The target is a sucrose-phosphatase C-terminal domain-containing protein from Sulfidibacter corallicola, and the sequence used may represent one domain of it: MEYQVRQEILDLHRFFQDWFNGVLPKNAASVQRLDRALNPQFRIVSPHGILTEKPRLMEGIEQAHGVHAGKGFRIWIDNVTCRQLSPDLMLATYEEWQESEGTKRGRVSSALFQKQVTAPNQVTWLHVHETWLPQSP

The starting design is a helical minibinder of 85 residues: MRELERLAERLMDREGFTARERRIFRRIIRSIARDVAAVHRLTGADLADLVIFELRVAEMSYPMYLPKKTGAFRELAREFRRAVQ

The two are predicted to dock like this:
Amino acid sequence: MEYQVRQEILDLHRFFQDWFNGVLPKNAASVQRLDRALNPQFRIVSPHGILTEKPRLMEGIEQAHGVHAGKGFRIWIDNVTCRQLSPDLMLATYEEWQESEGTKRGRVSSALFQKQVTAPNQVTWLHVHETWLPQSP
Amino acid sequence: MRELERLAERLMDREGFTARERRIFRRIIRSIARDVAAVHRLTGADLADLVIFELRVAEMSYPMYLPKKTGAFRELAREFRRAVQ
């Protein structure tokens, strides 16, 4: 399970990078990768405390296609750790770093994953909670 | 920080924010104001620079939460810089 969770964290953030840069076509097939990854009951808490459920998140992601195109936008993941909670549940903690137009900021996330054979990496995202990392010296 | 919130309200009125968009934008702006206020070592000018930095971070990080108003963070940053010069 840990291998699938680590790969899913990397693959989904590559999707977001390509989506916000406008590299992927704006169509249902591209968005299906995100839809298959997210559990129907998926929720995310942003660093500013905005709680968003899957339907609203999907709408916002679709409407934000290409918004960072031409701005040097990058996402990368670091320091992934995983903890098995049960045979089918894993809690991961990881850093997500973003950079665009000279602005760089990192966040740390706790994410809960459940096994799902139909998901892109055989795990679905159940929940993400994000907190800003301190400014780097 | 009252100036940042005042400018944000004017911007939302001018740009036709919906009630939902206002709730999201206000939450982000208030969170920035609180985080900036917690930094002990900043002068007035450096404080303004941190506010502007945090607004650019929000623009980069939150396009999916305000997809029709992503430019508002950058416009607010420009207005705030002018207001504190």
């Amino acid at each position: 399970m840990e291998y699938q969770v680590r790969q899913e964290i990397l693959d989904l953030h590559r999707f977001f990078q390509d989506w916000f840069n406008g590299v992927l076509p704006k169509n249902a097939a591209s968005v299906q990768r995100l839809d298959r990854a997210l559990n129907p009951q998926f929720r995310i808490v942003s660093p500013h405390g905005i709680l968003t459920e899957k339907p609203r998140l999907m709408e916002g992601i679709e409407q934000a296609h290409g918004v960072h195109a031409g701005k040097g936008f990058r996402i990368w993941i670091d320091n992934v750790t995983c903890r098995q909670l049960s045979p089918d549940l894993m809690l991961a903690t990881y850093e997500e770093w973003q950079e665009s137009e000279g602005t760089k900021r990192g966040r740390v996330s706790s994410a809960l994953f459940q096994k799902q054979v139909t998901a892109p990496n055989q795990v679905t995202w159940l929940h993400v909670h994000e907190t800003w990392l301190p400014q780097s010296p | 920080m009252r100036e940042l919130e005042r400018l944000a309200e004017r911007l939302m009125d001018r740009e036709g924010f919906t009630a939902r968009e206002r709730r999201i934008f206000r939450r982000i702006i208030r969170s920035i104001a609180r985080d900036v206020a917690a930094v002990h070592r900043l002068t007035g000018a450096d404080l303004a620079d941190l506010v502007i930095f945090e607004l650019r971070v929000a623009e980069m990080s939150y396009p999916m939460y305000l997809p029709k108003k992503t430019g508002a963070f950058r416009e607010l940053a420009r207005e705030f810089r002018r207001a504190v010069q």

The site combines target strands, helices and loops. Binder helix 3 supplies most of the contacts: V57 lies against target R105 and W132, M60 against target F73 and Q98, Y62 against target P47 and H48, and M64 against target F20 and I61. Binder helix 2 runs past target H48, I50 and R56, while binder P67, in the loop after helix 3, touches target Q63.

Each candidate makes substitutions in the reference, the best binder design so far. All structures and binding outcomes are computational estimates, and none has been measured.

## Candidate 1: R20E+R74H

R20E+R74H is neutral in the calculation. On binder helix 2, E20 replaces a like-charge pairing with a salt bridge to target R56. On helix 4, H74 loses both a salt bridge to target E101 and a close approach to the positive target K71. These changes may cancel, or each may matter little. The starting design remains the reference.

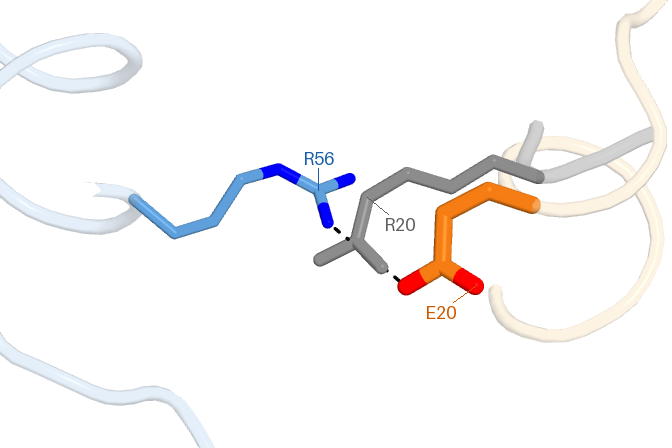
R20E beside target R56, with the old side chain gray, the new one orange and target residues blue. Here and below, any dashes link polar atoms that lie close in one sampled model; the description keeps to bonds found in a majority of the models.

## Candidate 2: F53H+S61Q

F53H+S61Q is strongly disfavored by the calculation. On helix 3, H53 loses the phenylalanine's packing against target R105. Q61 trades serine's hydrogen bond to target R107 for one to the R105 backbone, and presses against target Q98 and W132. The longer side chain may crowd this spot, although neither substitution is tested alone.

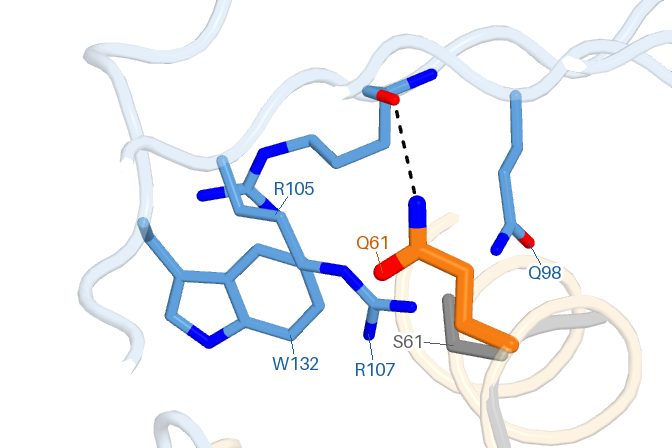
S61Q among target Q98, R105, R107 and W132.

## Candidate 3: R27N

With R27N, the calculation shows no preference. Asparagine on helix 2 keeps contact with target I50 but loses the hydrogen bond to the target G49 backbone. The salt bridge from binder E54 to target R105 also disappears, suggesting that neither polar contact is essential.

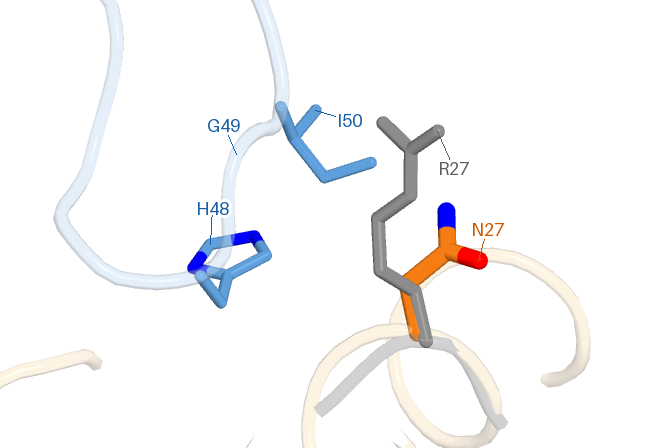
R27N near target H48, G49 and I50.

## Candidate 4: R20L+L42R

R20L+L42R is favored by the calculation and becomes the reference. Leucine still rests against target R56, but without placing a second positive charge beside it. Binder position 42, also on helix 2, has no persistent target contact before or after. Relief of repulsion is plausible, though an indirect contribution from L42R cannot be excluded.

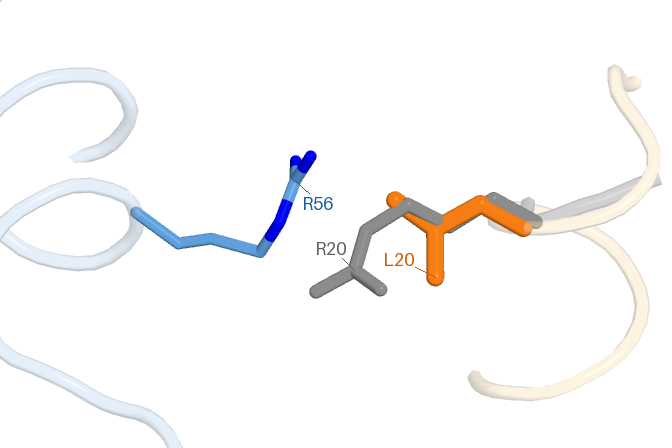
R20L beside target R56.

## Candidate 5: P67I

The calculation strongly disfavors P67I. Proline sits against target Q63, whereas isoleucine meets target R56 and E59. Because proline's ring restricts the backbone, the change of partners suggests that the binder loop has lost a useful shape.

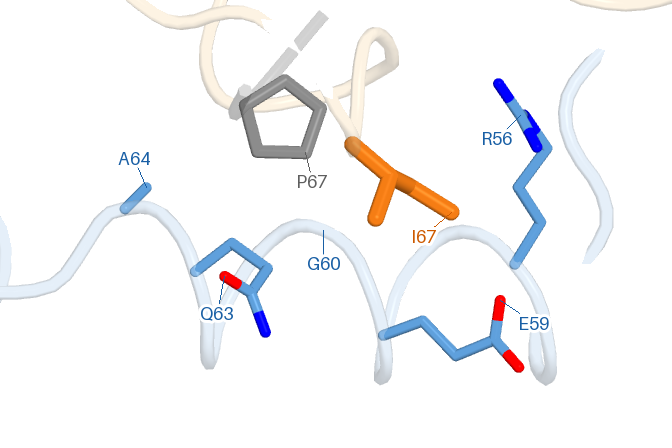
P67I with target R56, E59, G60, Q63 and A64.

## Candidate 6: F53D+R56Y

F53D+R56Y is neither favored nor disfavored. Aspartate gives up the ring's contacts with target T103, R105 and Q135, and tyrosine only grazes target T103, where the binder's arginine had rested. These helix 3 contacts appear to add little to predicted binding.

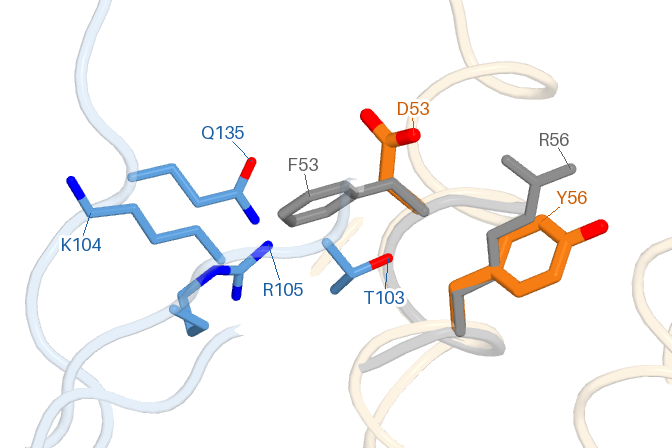
F53D+R56Y near target T103, K104, R105 and Q135.

## Candidate 7: I24M+K68Q

I24M+K68Q leaves the prediction about the same. On helix 2, isoleucine only brushes target I50, while methionine lies against both target I50 and R56. In the binder loop, Q68 turns a marginal contact with target Q63 into a hydrogen bond. Additional contacts evidently need not improve a design.

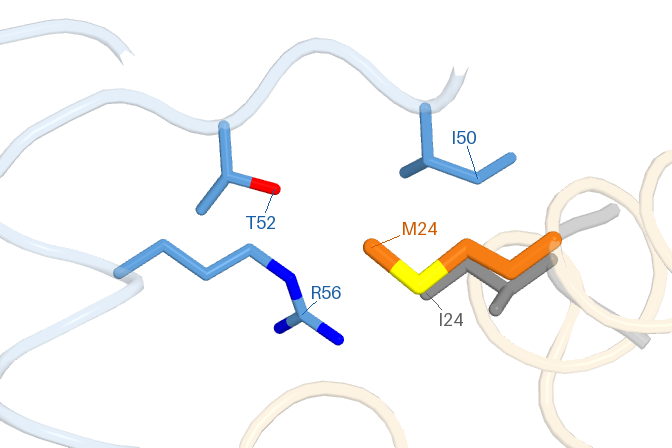
I24M near target I50, T52 and R56.

## Candidate 8: R27E+P67V

R27E+P67V is heavily disfavored by the calculation. E27 loses the hydrogen bond to target G49 and most of its contact with target I50, while binder V67 still meets target Q63. Candidate 3 tolerates losing that bond and candidate 5 does not tolerate replacing proline, so P67V is the likelier cause, though the charge reversal may contribute.

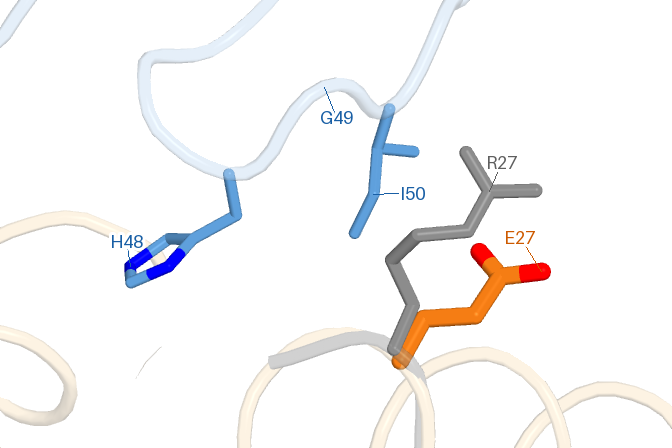
R27E near target H48, G49 and I50.

## Candidate 9: L50Y+V57E

The calculation disfavors L50Y+V57E by a wide margin. On helix 3, Y50 makes fuller contact with target Q135, and E57 keeps valine's neighbors, target R105 and W132, without forming a salt bridge. Binder Y62 also loses its hydrogen bond to the target H48 backbone. Confining an unpaired carboxylate is probably costly, but V57E is not tested alone.

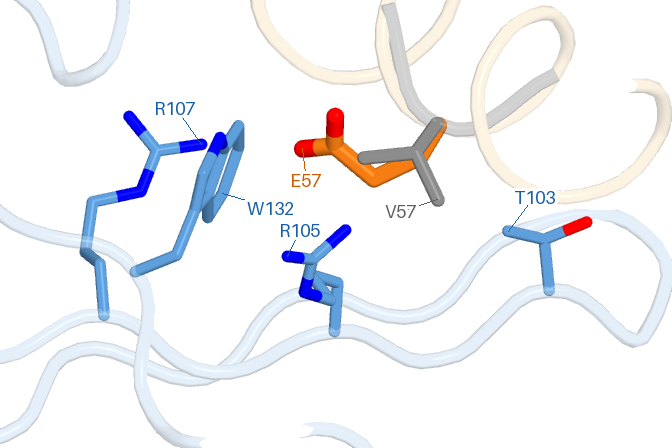
V57E among target T103, R105, R107 and W132.

## Candidate 10: E54N+P67A

E54N+P67A is disfavored by the calculation. Neutral asparagine on helix 3 cannot keep the salt bridge to target R105. Alanine preserves contact with target Q63 but frees the loop backbone. Since the same bridge vanishes harmlessly in candidate 3, the missing proline seems the better explanation.

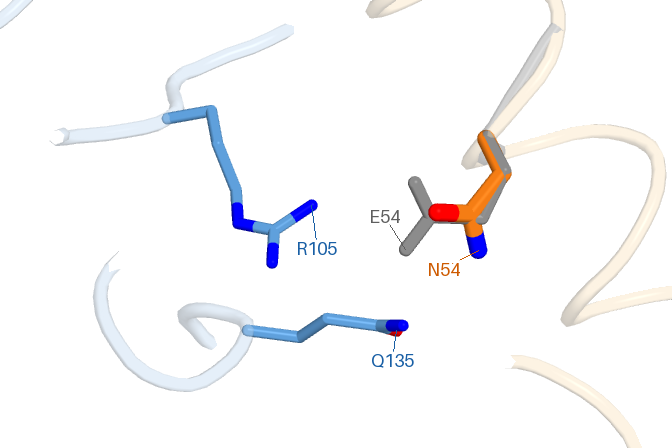
E54N beside target R105 and Q135.

## Candidate 11: L20Y+P67T

L20Y+P67T is strongly disfavored. Tyrosine, like leucine, leans on target R56. Threonine adds contacts with target G60 and A64 and a hydrogen bond to target Q63. These gains do not explain the result, which again fits a backbone role for proline, although L20Y may share the cost.

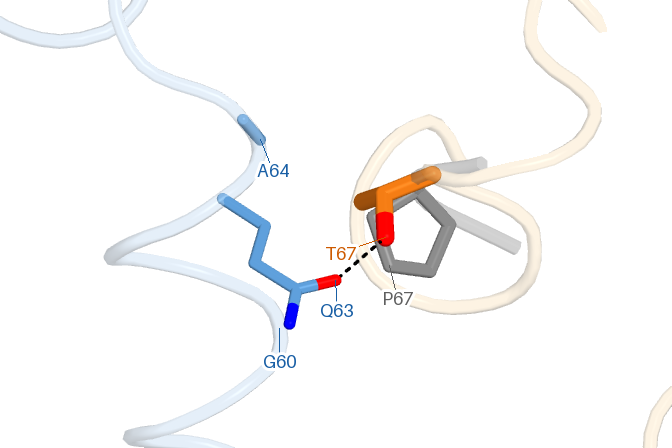
P67T near target G60, Q63 and A64.

## Candidate 12: E3R+F53Y

The calculation is indifferent to E3R+F53Y. Position 3, on binder helix 1, makes no lasting target contact with either side chain. Y53 retains packing against target R105 and Q135, loses it against target T103 and hydrogen-bonds to the target K104 backbone, an exchange with no clear predicted benefit.

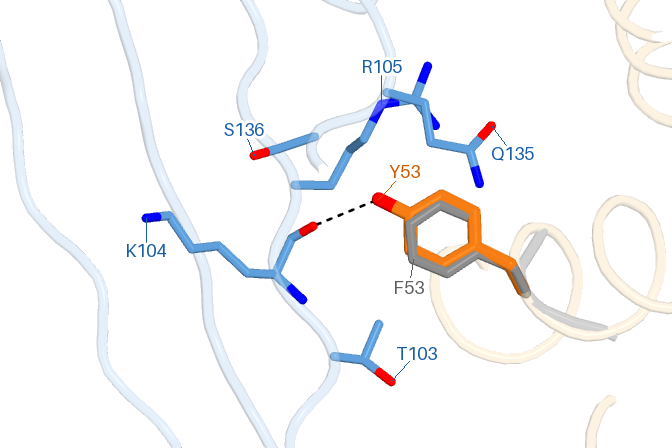
F53Y with target T103, K104, R105, Q135 and S136.

## Candidate 13: I28V

The calculation favors I28V, which joins R20L+L42R in the reference. Shorter by one carbon, valine stays against target H48 but no longer reaches target I50. Binder S31 gains a hydrogen bond to target H48, and binder Y62 gains packing and a hydrogen bond with target S46. The smaller residue on helix 2 may let these neighbors settle more closely.

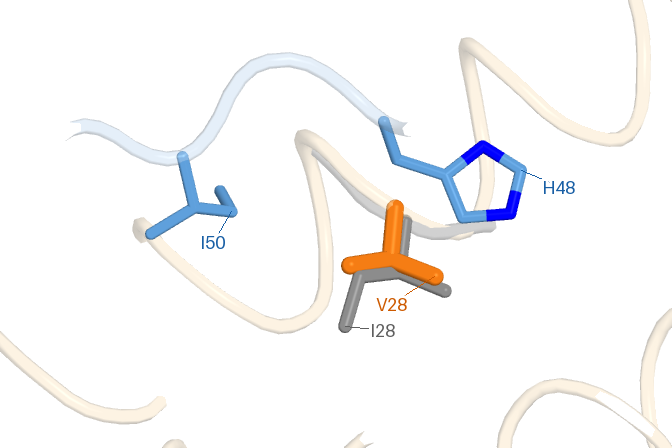
I28V beside target H48 and I50.

## Candidate 14: M64W

M64W comes out level with the reference. On helix 3, tryptophan keeps target G60 and I61 as neighbors and exchanges target F20 for T52 and L57. Binder S31 loses its hydrogen bond, while binder Y62 trades bonds to target S46 and the H48 backbone for bonds to target R107 and E130. This largely nonpolar patch seems to accept extra bulk without rewarding it.

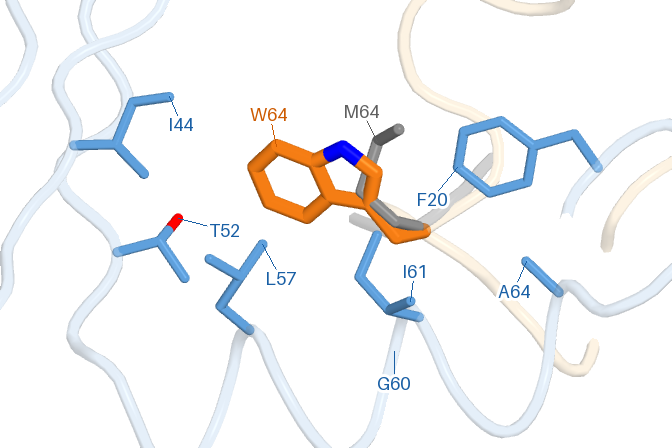
M64W among target F20, T52, L57, G60 and I61.

## Candidate 15: Y65N+K68R

The calculation disfavors Y65N+K68R. At the end of helix 3, tyrosine covers target S46, T52 and L57, whereas asparagine offers hydrogen bonds to target T52 and R56. Binder R68, like the lysine, only skims target Q63. Lost aromatic packing is therefore the probable cause, though it is not isolated.

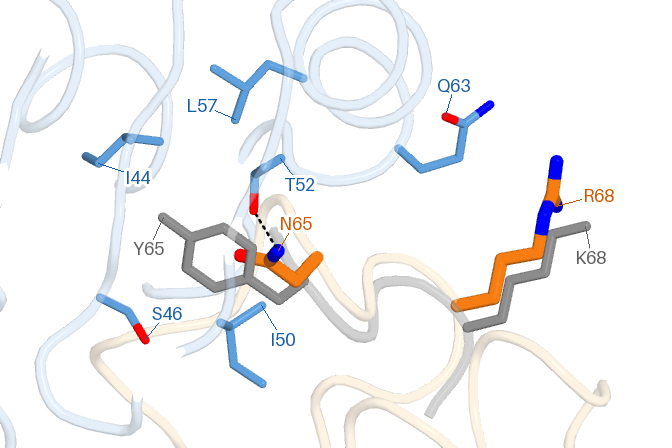
Y65N+K68R with target S46, T52, L57 and Q63.

## Candidate 16: F53E

F53E makes no appreciable difference to the calculation. The ring's packing against target R105 and Q135 dwindles to glancing contact, and glutamate forms no salt bridge. As in candidate 6, the ring appears dispensable.

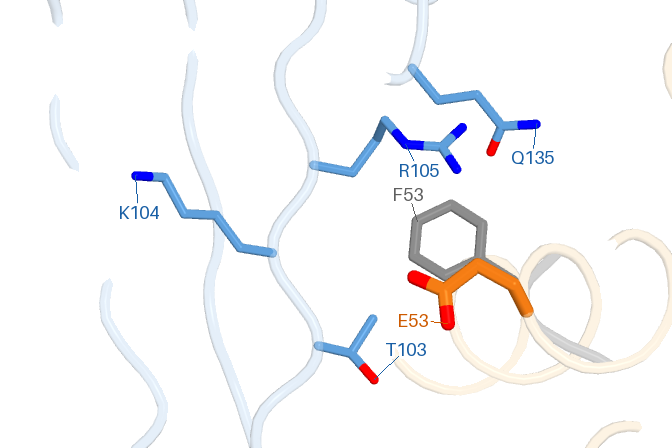
F53E near target T103, K104, R105 and Q135.

## Candidate 17: F53Y+Y62K

F53Y+Y62K is disfavored by the calculation. Y53 again bonds to the target K104 backbone, as in the neutral candidate 12, which points to Y62K as the likely cause. Lysine still touches target H48 but loses tyrosine's hydrogen bonds and its packing against target S46 and P47. It also brings positive charge near target R107, whose bond to binder S61 disappears.

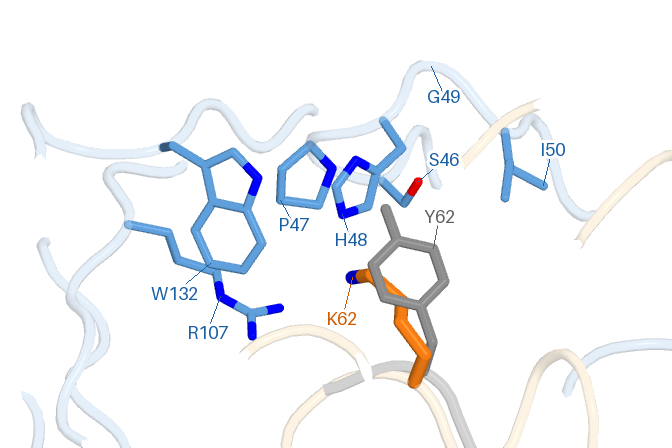
Y62K among target S46, P47, H48, R107 and W132.

## Candidate 18: E59N

For E59N, the calculated outcome is essentially unchanged. Asparagine on helix 3 removes a negative charge near target E101 and only grazes target H68, while binder Y65 loses contact with target L57. The repulsion may be weak, or its relief may be offset.

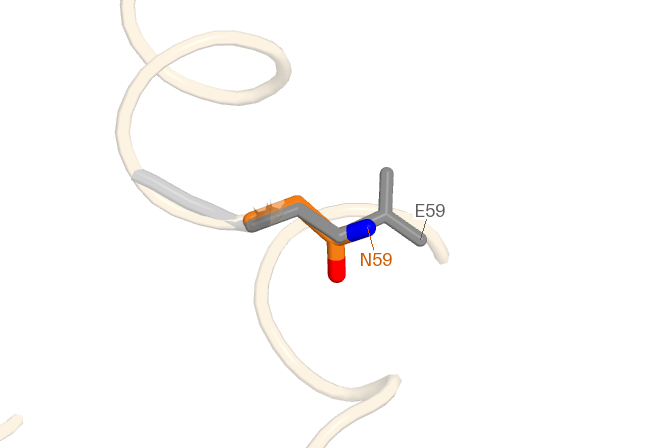
E59N, with no target residue close enough to be drawn.

## The final design

The best design overall is candidate 13, which carries R20L+I28V+L42R, is favored over the start and has a confidently predicted interface: MRELERLAERLMDREGFTALERRIFRRVIRSIARDVAAVHRRTGADLADLVIFELRVAEMSYPMYLPKKTGAFRELAREFRRAVQ

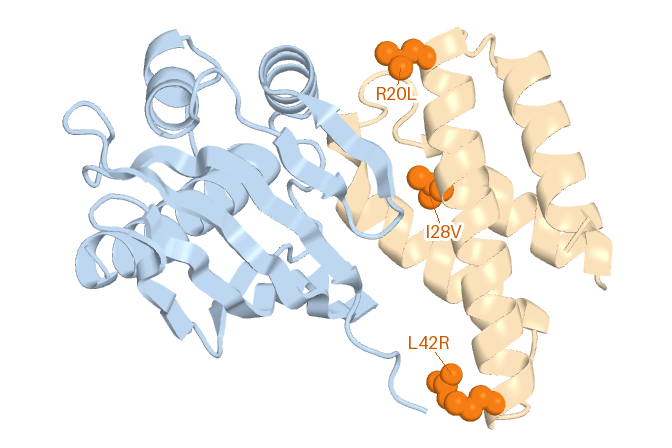
The final complex, with the target pale blue, the binder pale orange and side chains that differ from the start as orange spheres.

The predictions favor an interface carried by binder helix 3 and the following loop. The clearest preference is for proline at position 67, since every candidate replacing it is disfavored. Paired substitutions suggest a small nonpolar residue at 57, a small hydrogen-bonding residue at 61, and tyrosines at 62 and 65. Position 64 accepts either methionine or tryptophan, while position 53 tolerates both aromatic and acidic residues. Binder M60 and P63 also contact the target but are untested.

On helix 2, the predictions favor valine over isoleucine at 28, beside target H48, and, in combination with L42R, leucine at 20, beside target R56. They argue against replacing the loop proline and, less directly, against glutamate at 57, a longer side chain at 61, positive charge at 62 or loss of the ring at 65. Added hydrogen bonds and salt bridges alone are an unreliable guide to predicted binding at this site.